Side-chain preferences of a minibinder against a Marinomonas RNA-binding protein

The starting design is a 76-residue minibinder that lays one helix and the edge of its sheet against an RNA-binding protein from Marinomonas sp. TW1. Every structure and outcome described here is computed, and none rests on measurement.

Target sequence: MSSLCQSYLASYLKRLPKAQAEQYSSFSADYFCADEVNANLCAELILRGEKRASCSMAHWYHHDEEAYPQVGHLQVVTNWQGQPVCIIETTQVSECRFNEVTAEFAVAEGEGDKSLGWWREAHWDFFSKECEELDISPAEDMMLVLEHFKRVYPL

Starting binder: MFDFAFFFVPLSLAYRLVKRMYGDDDDDDFDDDFKVIDIYQDGNQYTFRGKYKDKDFIFKAIRNKKGSFTLFIKAR

In silico complex, binder last:
């Protein structure tokens, strides 16, 4: 987390009553996706209120490579260059098999044309590349961790 | 082996967040009043303790695959 992101997060927390700020216990900064175009697009979709959810392979959490998502977690969303764009708060965490993701989740994730068909094609390609890097086989029933969030700053 | 270069980043964040979240508005000496007690690493997880006046803190930083981290703060 860059000094810019640290200052951005601290400035948001300072605007809150201390009792409210003290309820937060989990913090990060990062961009979404794995390339410049998609990272910057995802940040813009969050600012427009179109992206309200994300997902990841459960594999990362089962092998202790990532912190498991928590309700109430604050993330500074960055662009690809690491500049702060907004802050989101996790509101819901669940697990779902890839082939059981709903059209409602695809709308909440807000990417592409927001259809389930587009979601399945794009995420299969994305997760297959991750599986290749990990030397594991992708599966239609692979477990995902789903997150919903709200943008808390700016409003 | 302890990665000191990585650890300064979550430490800097912990310092800033404690100052903003728990620092008294009239404490001009926050830098002297906030102390890090000890540090422990287990793989990609860094646990450290801090103290600000009569409050104790446990921090945990989990380094992710991108080399960034998640910081957890618990006040006691």
């Amino acid at each position: 987390m860059s000094s810019l992101c640290q200052s951005y997060l601290a400035s948001y927390l300072k605007r809150l009553p201390k009792a409210q700020a003290e309820q937060y216990s989990s913090f990060s900064a990062d961009y979404f996706c794995a390339d410049e175009v998609n990272a910057n697009l995802c940040a813009e979709l969050i600012l427009r209120g179109e992206k309200r959810a994300s997902c990841s392979m459960a594999h990362w959490y089962h092998h202790d490579e990532e912190a498991y998502p928590q309700v109430g977690h604050l993330q500074v969303v960055t662009n690809w260059q690491g500049q702060p764009v907004c802050i989101i708060e996790t509101t819901q965490v669940s697990e779902c098999r890839f082939n059981e993701v709903t059209a409602e989740f695809a709308v909440a994730e807000g990417e592409g044309d927001k259809s389930l068909g587009w979601w399945r094609e794009a995420h299969w390609d994305f997760f297959s590349k991750e599986c290749e890097e990990l030397d594991i086989s992708p599966a239609e029933d692979m477990m995902l961790v789903l997150e919903h969030f709200k943008r808390v700053y700016p409003l | 082996m302890f990665d000191f270069a990585f650890f300064f980043v979550p430490l800097s964040l912990a310092y800033r967040l404690v100052k903003r979240m728990y620092g008294d508005d009239d404490d001009d000496d926050f830098d002297d009043d906030f102390k890090v007690i000890d540090i422990y690493q287990d793989g990609n997880q860094y646990t450290f303790r801090g103290k600000y006046k009569d409050k104790d803190f446990i921090f945990k930083a989990i380094r992710n695959k991108k080399g960034s981290f998640t910081l957890f703060i618990k006040a006691r």

On the binder's first helix, L17 and M21 meet a hydrophobic patch formed by target L9, L13, A21 and F27. On its fifth strand, L71 and I73 pair through backbone hydrogen bonds with target F27 and S25. The fourth strand rests against an acidic target loop around E66. Each step alters the parent, meaning the best design so far, and its replacements are carried forward only where stated.

The first step combines D25S, I62K and F69W. Binder D25, in a loop, grazes target K18, while strand residues I62 and F69 rest on target A67 and M1. Predicted affinity falls sharply relative to the parent. No reliable pose emerges, so contacts cannot explain the loss.

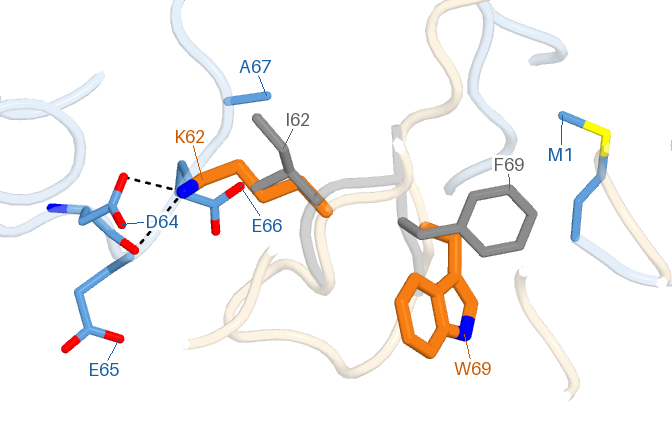
I62K and F69W near target M1, E66 and A67, with old side chains gray, new ones orange and target residues blue. Dashes in these pictures mark polar contacts in a single prediction; the text follows the consensus of the predictions, so the two can differ.

I62L and N64Q alter fourth-strand residues lying against target A67 and E66. This variant is predicted to bind far less well than the parent. It cannot be placed with confidence, hinting that even conservative changes in shape matter here.

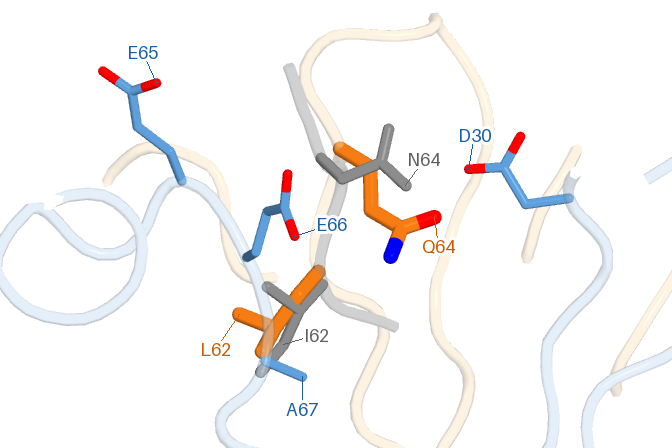
I62L and N64Q beside target E65, E66 and A67.

Next come Y22F, G23V and K65Q. Y22 ends the helix against target E22, the G23 backbone bonds to target K18, and loop residue K65 brushes target W60, E65 and E66. The outcome is a large loss of predicted binding, with no dependable pose. Valine may strain the turn out of the helix, though its effect is not isolated.

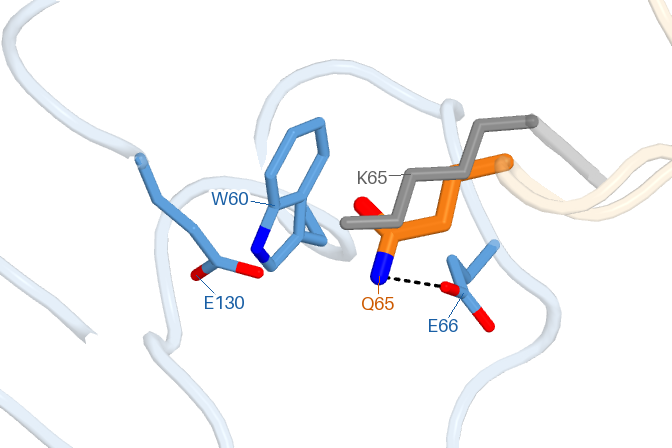
K65Q near target W60, E66 and E130.

L17D and R20K change the helix where L17 covers target L9 and F27, and R20 meets target A10 and K14. Computed affinity drops steeply. The pose is uncertain, but burying aspartate in a hydrophobic patch would plausibly be costly.

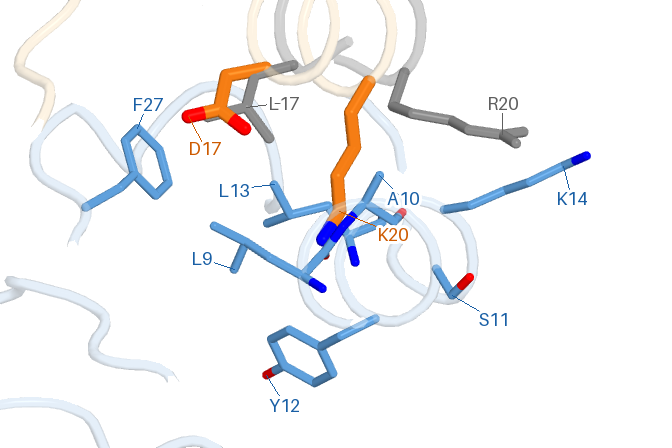
L17D and R20K, overlaid on the parent's pose, near target L9, K14 and F27.

L71I, F72Y and I73L replace both paired residues of the fifth strand and the ring between them, which touches target S26, A67 and Q70. The variant underperforms the parent in modelled binding. Pairing survives and I71 reaches target F27, but Y72 loses target A67 and L73 loses F27, suggesting that side-chain fit matters alongside backbone bonds.

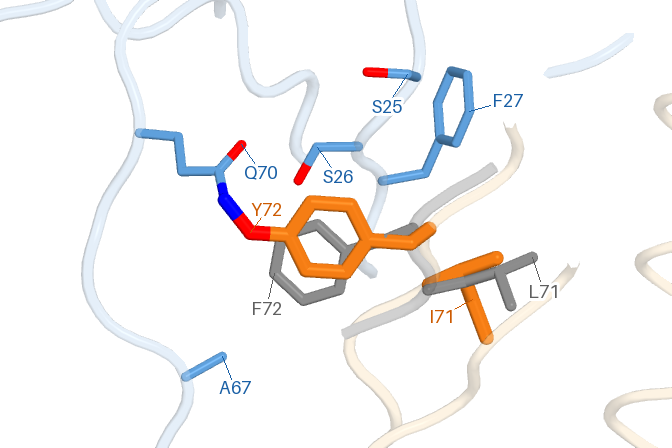
L71I and F72Y with target S26, F27, A67 and Q70.

R20W and Y22N act on helix residues touching target A10 and K14, and target E22, respectively. The result is a heavy loss of predicted binding. No trustworthy pose is available to separate added bulk from a missing ring.

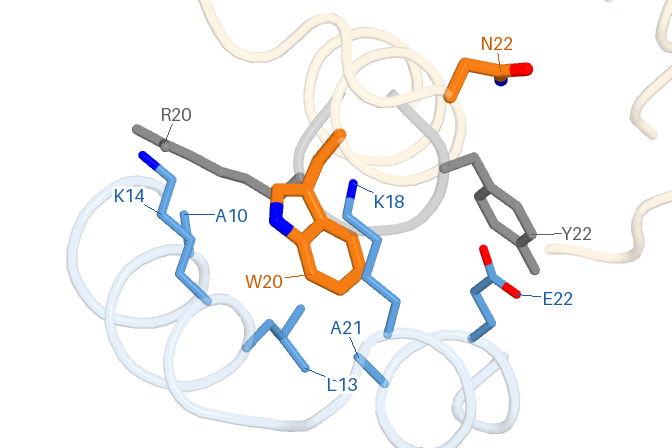
R20W and Y22N near target A10, K14 and E22.

K66D and T70S replace a loop lysine salt-bridged to target D30 and a strand threonine resting on target A67. Expected affinity falls far below the parent's. The binder finds no settled position, perhaps because the new aspartate repels target D30.

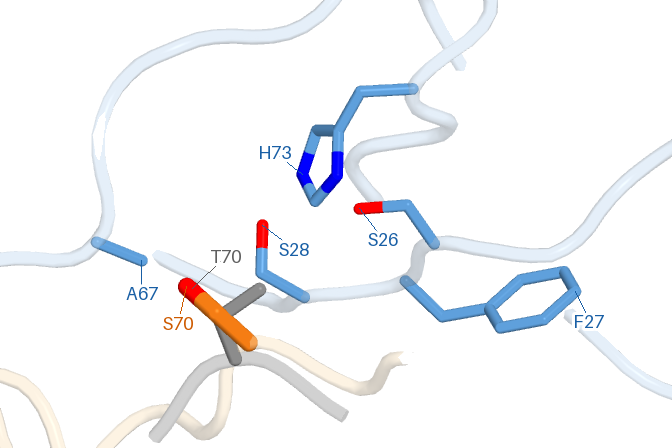
T70S, overlaid on the parent's pose, near target S28, A67 and H73.

V9T and G23Q lie at opposite ends of the helix, where V9 skims target M1 and Q6 and G23 bonds to target K18. This variant is predicted to outperform the parent and takes its place. T9 packs against target M1 and bonds through its backbone to Q6, Q23 keeps the K18 bond, and binder M21 reaches target E22. The helix seems to sit more closely, though neither replacement can be credited alone.

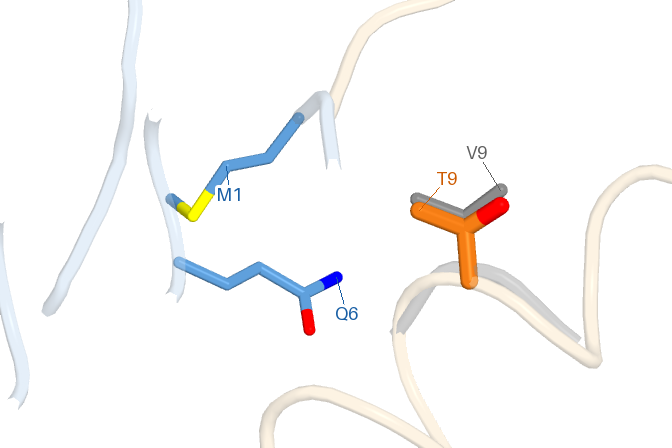
V9T beside target M1 and Q6.

The following step makes R20E and K65R. R20 lies on target A10, L13 and the like-charged K14, while K65 now touches target W60 and forms a salt bridge with E130. The outcome is a gain in predicted binding, and both are kept. E20 retains the packing and adds a backbone bond to target K18; R65 adds a salt bridge to target E66 and a backbone bond to E65. Better charge matching at either site is a likely reason.

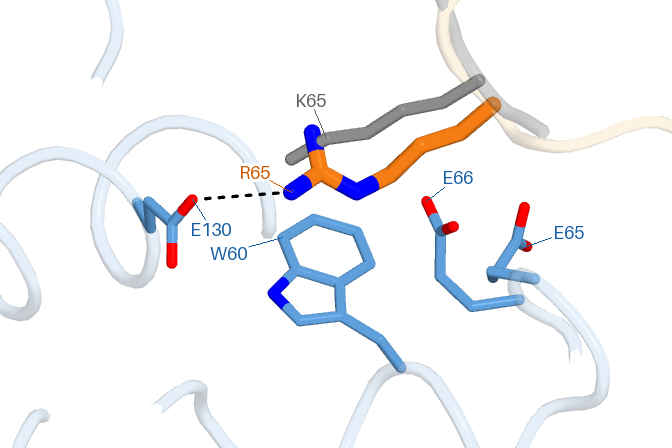
K65R among target W60, E65, E66 and E130.

R16T, N64Y and R65H replace a helix arginine on target Q6 and S7, an asparagine on target E66, and the arginine bridging target E66 and E130. Predicted affinity stays about level, and the parent stands. T16 makes little contact and H65 keeps only target W60, while Y64 spreads across target E66 and A67, possibly compensating.

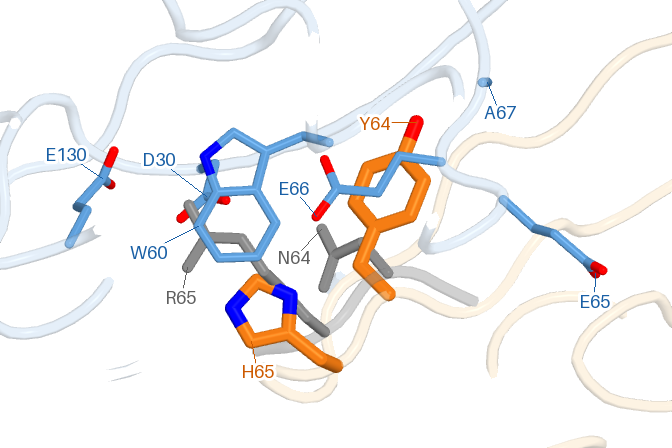
N64Y and R65H near target W60, E66, A67 and E130.

K66N and I73M alter the salt bridge to target D30 and the strand side chain on target F27. The variant roughly matches the parent in computed binding and is set aside. N66 hydrogen-bonds to target D30, which may substitute for the bridge, and M73 loses F27 but stays paired with target S25.

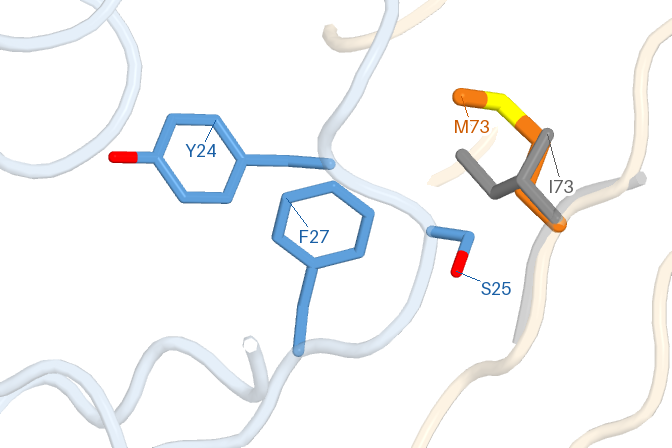
I73M beside target Y24, S25 and F27.

L17W, R65I and S68Y change the leucine on target L9 and F27, the arginine at target E66 and E130, and a strand serine grazing target A29 and D30. A large loss of predicted binding follows. No pose is credible; crowding by either new ring is one possibility.

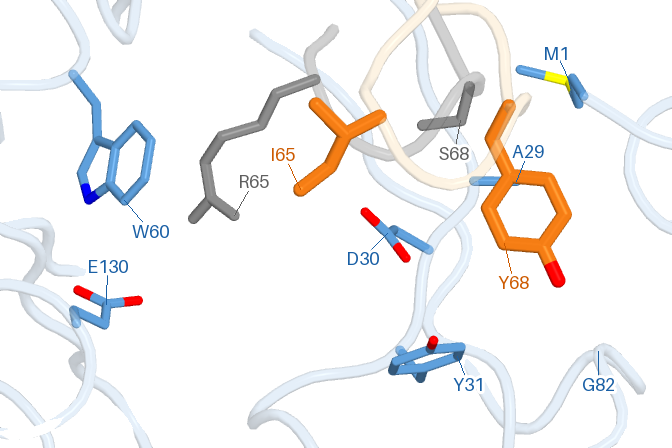
R65I and S68Y near target A29, D30, W60 and E130.

I62K and R65P affect the packing on target A67 and the salt bridges to target E66 and E130. Modelled affinity falls sharply. The binder adopts a different pose, with K62 bridging to target E66 and P65 against target W60, Y61 and E66. Lysine may draw the sheet out of position, or proline may distort the loop.

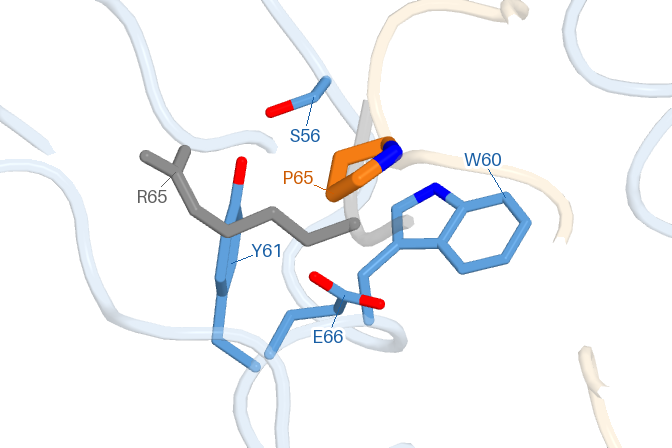
R65P near target W60, Y61 and E66, with the parent overlaid on the new pose.

R16H and L71W replace the helix residue on target Q6 and S7 and the strand residue paired with target F27. This binder is predicted to bind less well than the parent. H16 bonds to target Q6 and W71 packs against F27, but contacts elsewhere with target M1, L9 and Q70 are lost, as though the large ring disturbs the fit.

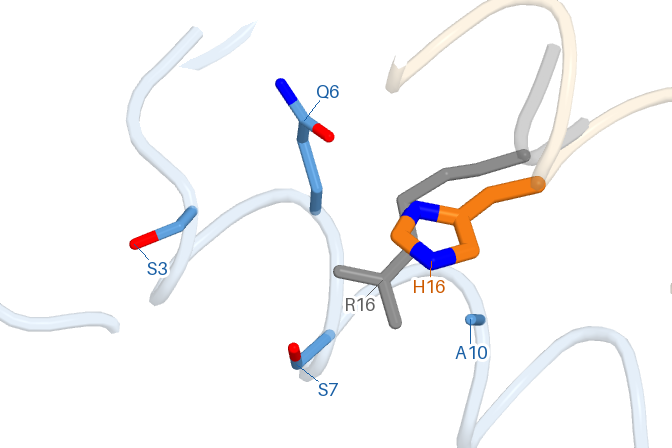
R16H beside target Q6, S7 and A10.

R16M, Q23G and N64S alter residues touching target Q6 and S7, K18, and E66, respectively. The outcome is a gain in computed binding, and this variant becomes the parent. M16 lies across target Q6, L9 and A10, G23 keeps the backbone bond to K18, and S64 scarcely reaches E66. Methionine may extend the hydrophobic contact, although the three effects are not separated.

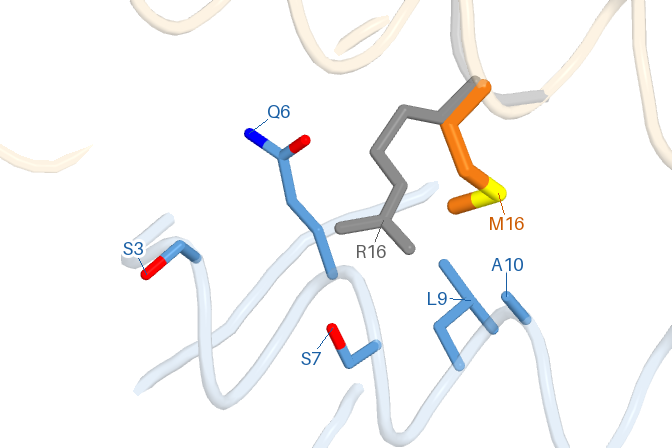
R16M with target Q6, S7, L9 and A10.

F69Y, L71Q and I73K change the fifth strand where it touches target M1 and pairs with target F27 and S25. Predicted affinity drops steeply. The pose shifts and both pairing bonds vanish, with Q71 bonding instead to target S26 and H73. Polar side chains probably suit the surroundings of target F27 poorly.

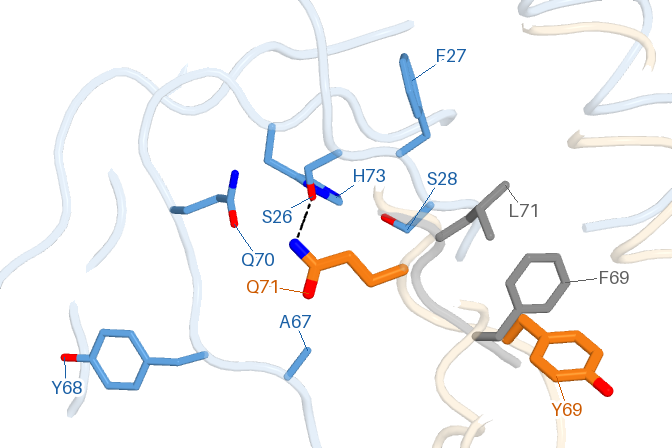
F69Y and L71Q near target S26, F27 and H73.

L71N and I73L again replace the partners of target F27 and S25. The variant falls far short of the parent in modelled binding. In a shifted pose, N71 only grazes target Y31 and L73 has no lasting contact, suggesting that these side chains help hold the strand in register.

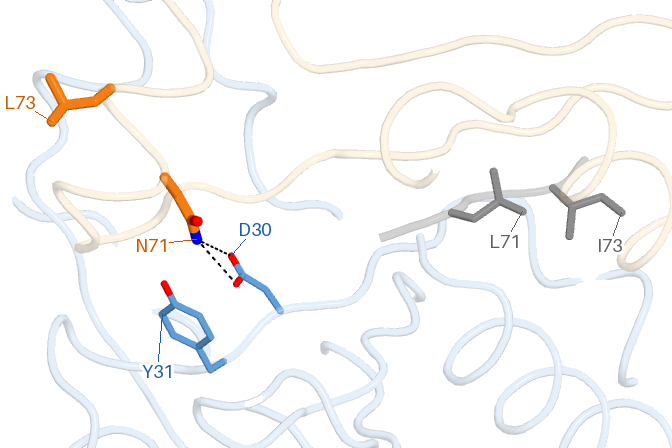
L71N and I73L with target D30 and Y31, the parent overlaid on the new pose.

D25L and L71D replace a loop aspartate, now salt-bridged to target K18, and the leucine paired with target F27. The result is a large loss of predicted binding, without a reliable pose. Either the missing bridge or a charge beside the aromatic ring could be responsible.

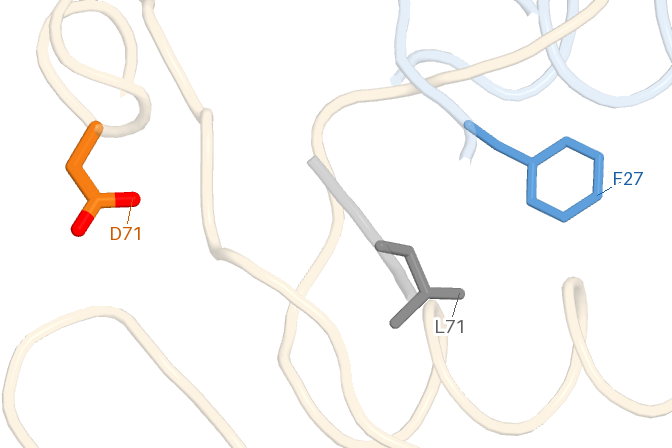
L71D, overlaid on the parent's pose, beside target F27.

L17M and L71F change the helix and strand leucines that both meet target F27. Expected affinity falls sharply. M17 touches target L13 and F27, and F71 stays paired, but binder Y22, R65 and F72 lose contacts with target E22, E66 and Q70. These modest changes do not fully explain so large a loss.

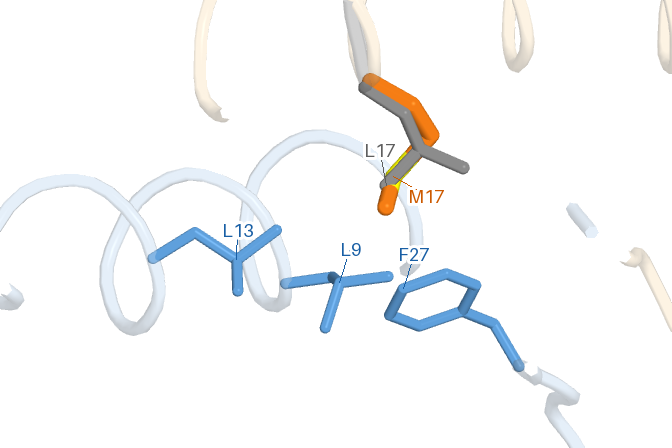
L17M among target L9, L13 and F27.

The best design overall carries V9T, R16M, R20E, N64S and K65R, with position 23 back at glycine, and is predicted to bind far better than the start, in a confidently modelled pose.

Final binder: MFDFAFFFTPLSLAYMLVKEMYGDDDDDDFDDDFKVIDIYQDGNQYTFRGKYKDKDFIFKAIRSRKGSFTLFIKAR

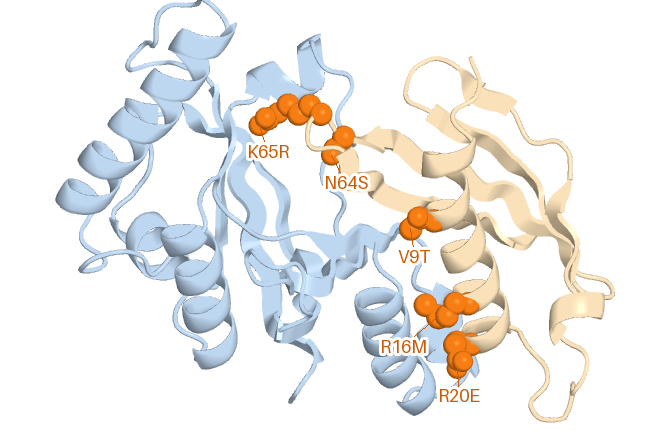
The final complex, with the target pale blue, the binder pale orange and side chains differing from the start as orange spheres.

The predictions favor a binder that surrounds target F27 with well-fitted aliphatic side chains: L17 and M21 on the helix, and L71 and I73 on the paired strand, with F72 and I62 resting on target A67. Every variant altering binder position 17, 62 or 71 fares worse, although always alongside other replacements, whereas position 73 tolerates methionine.

Around this core, the predictions favor threonine at binder position 9, methionine at 16, glutamate at 20 near target K14, arginine at 65 facing target E66 and E130, and a hydrogen-bond donor at 66 for target D30. These preferences come from combined replacements, and positions 16, 64 and 65 show some latitude. The predictions argue against polar or bulkier residues at 17 and 71, an acid facing target D30, and changes that pull the paired strand out of register.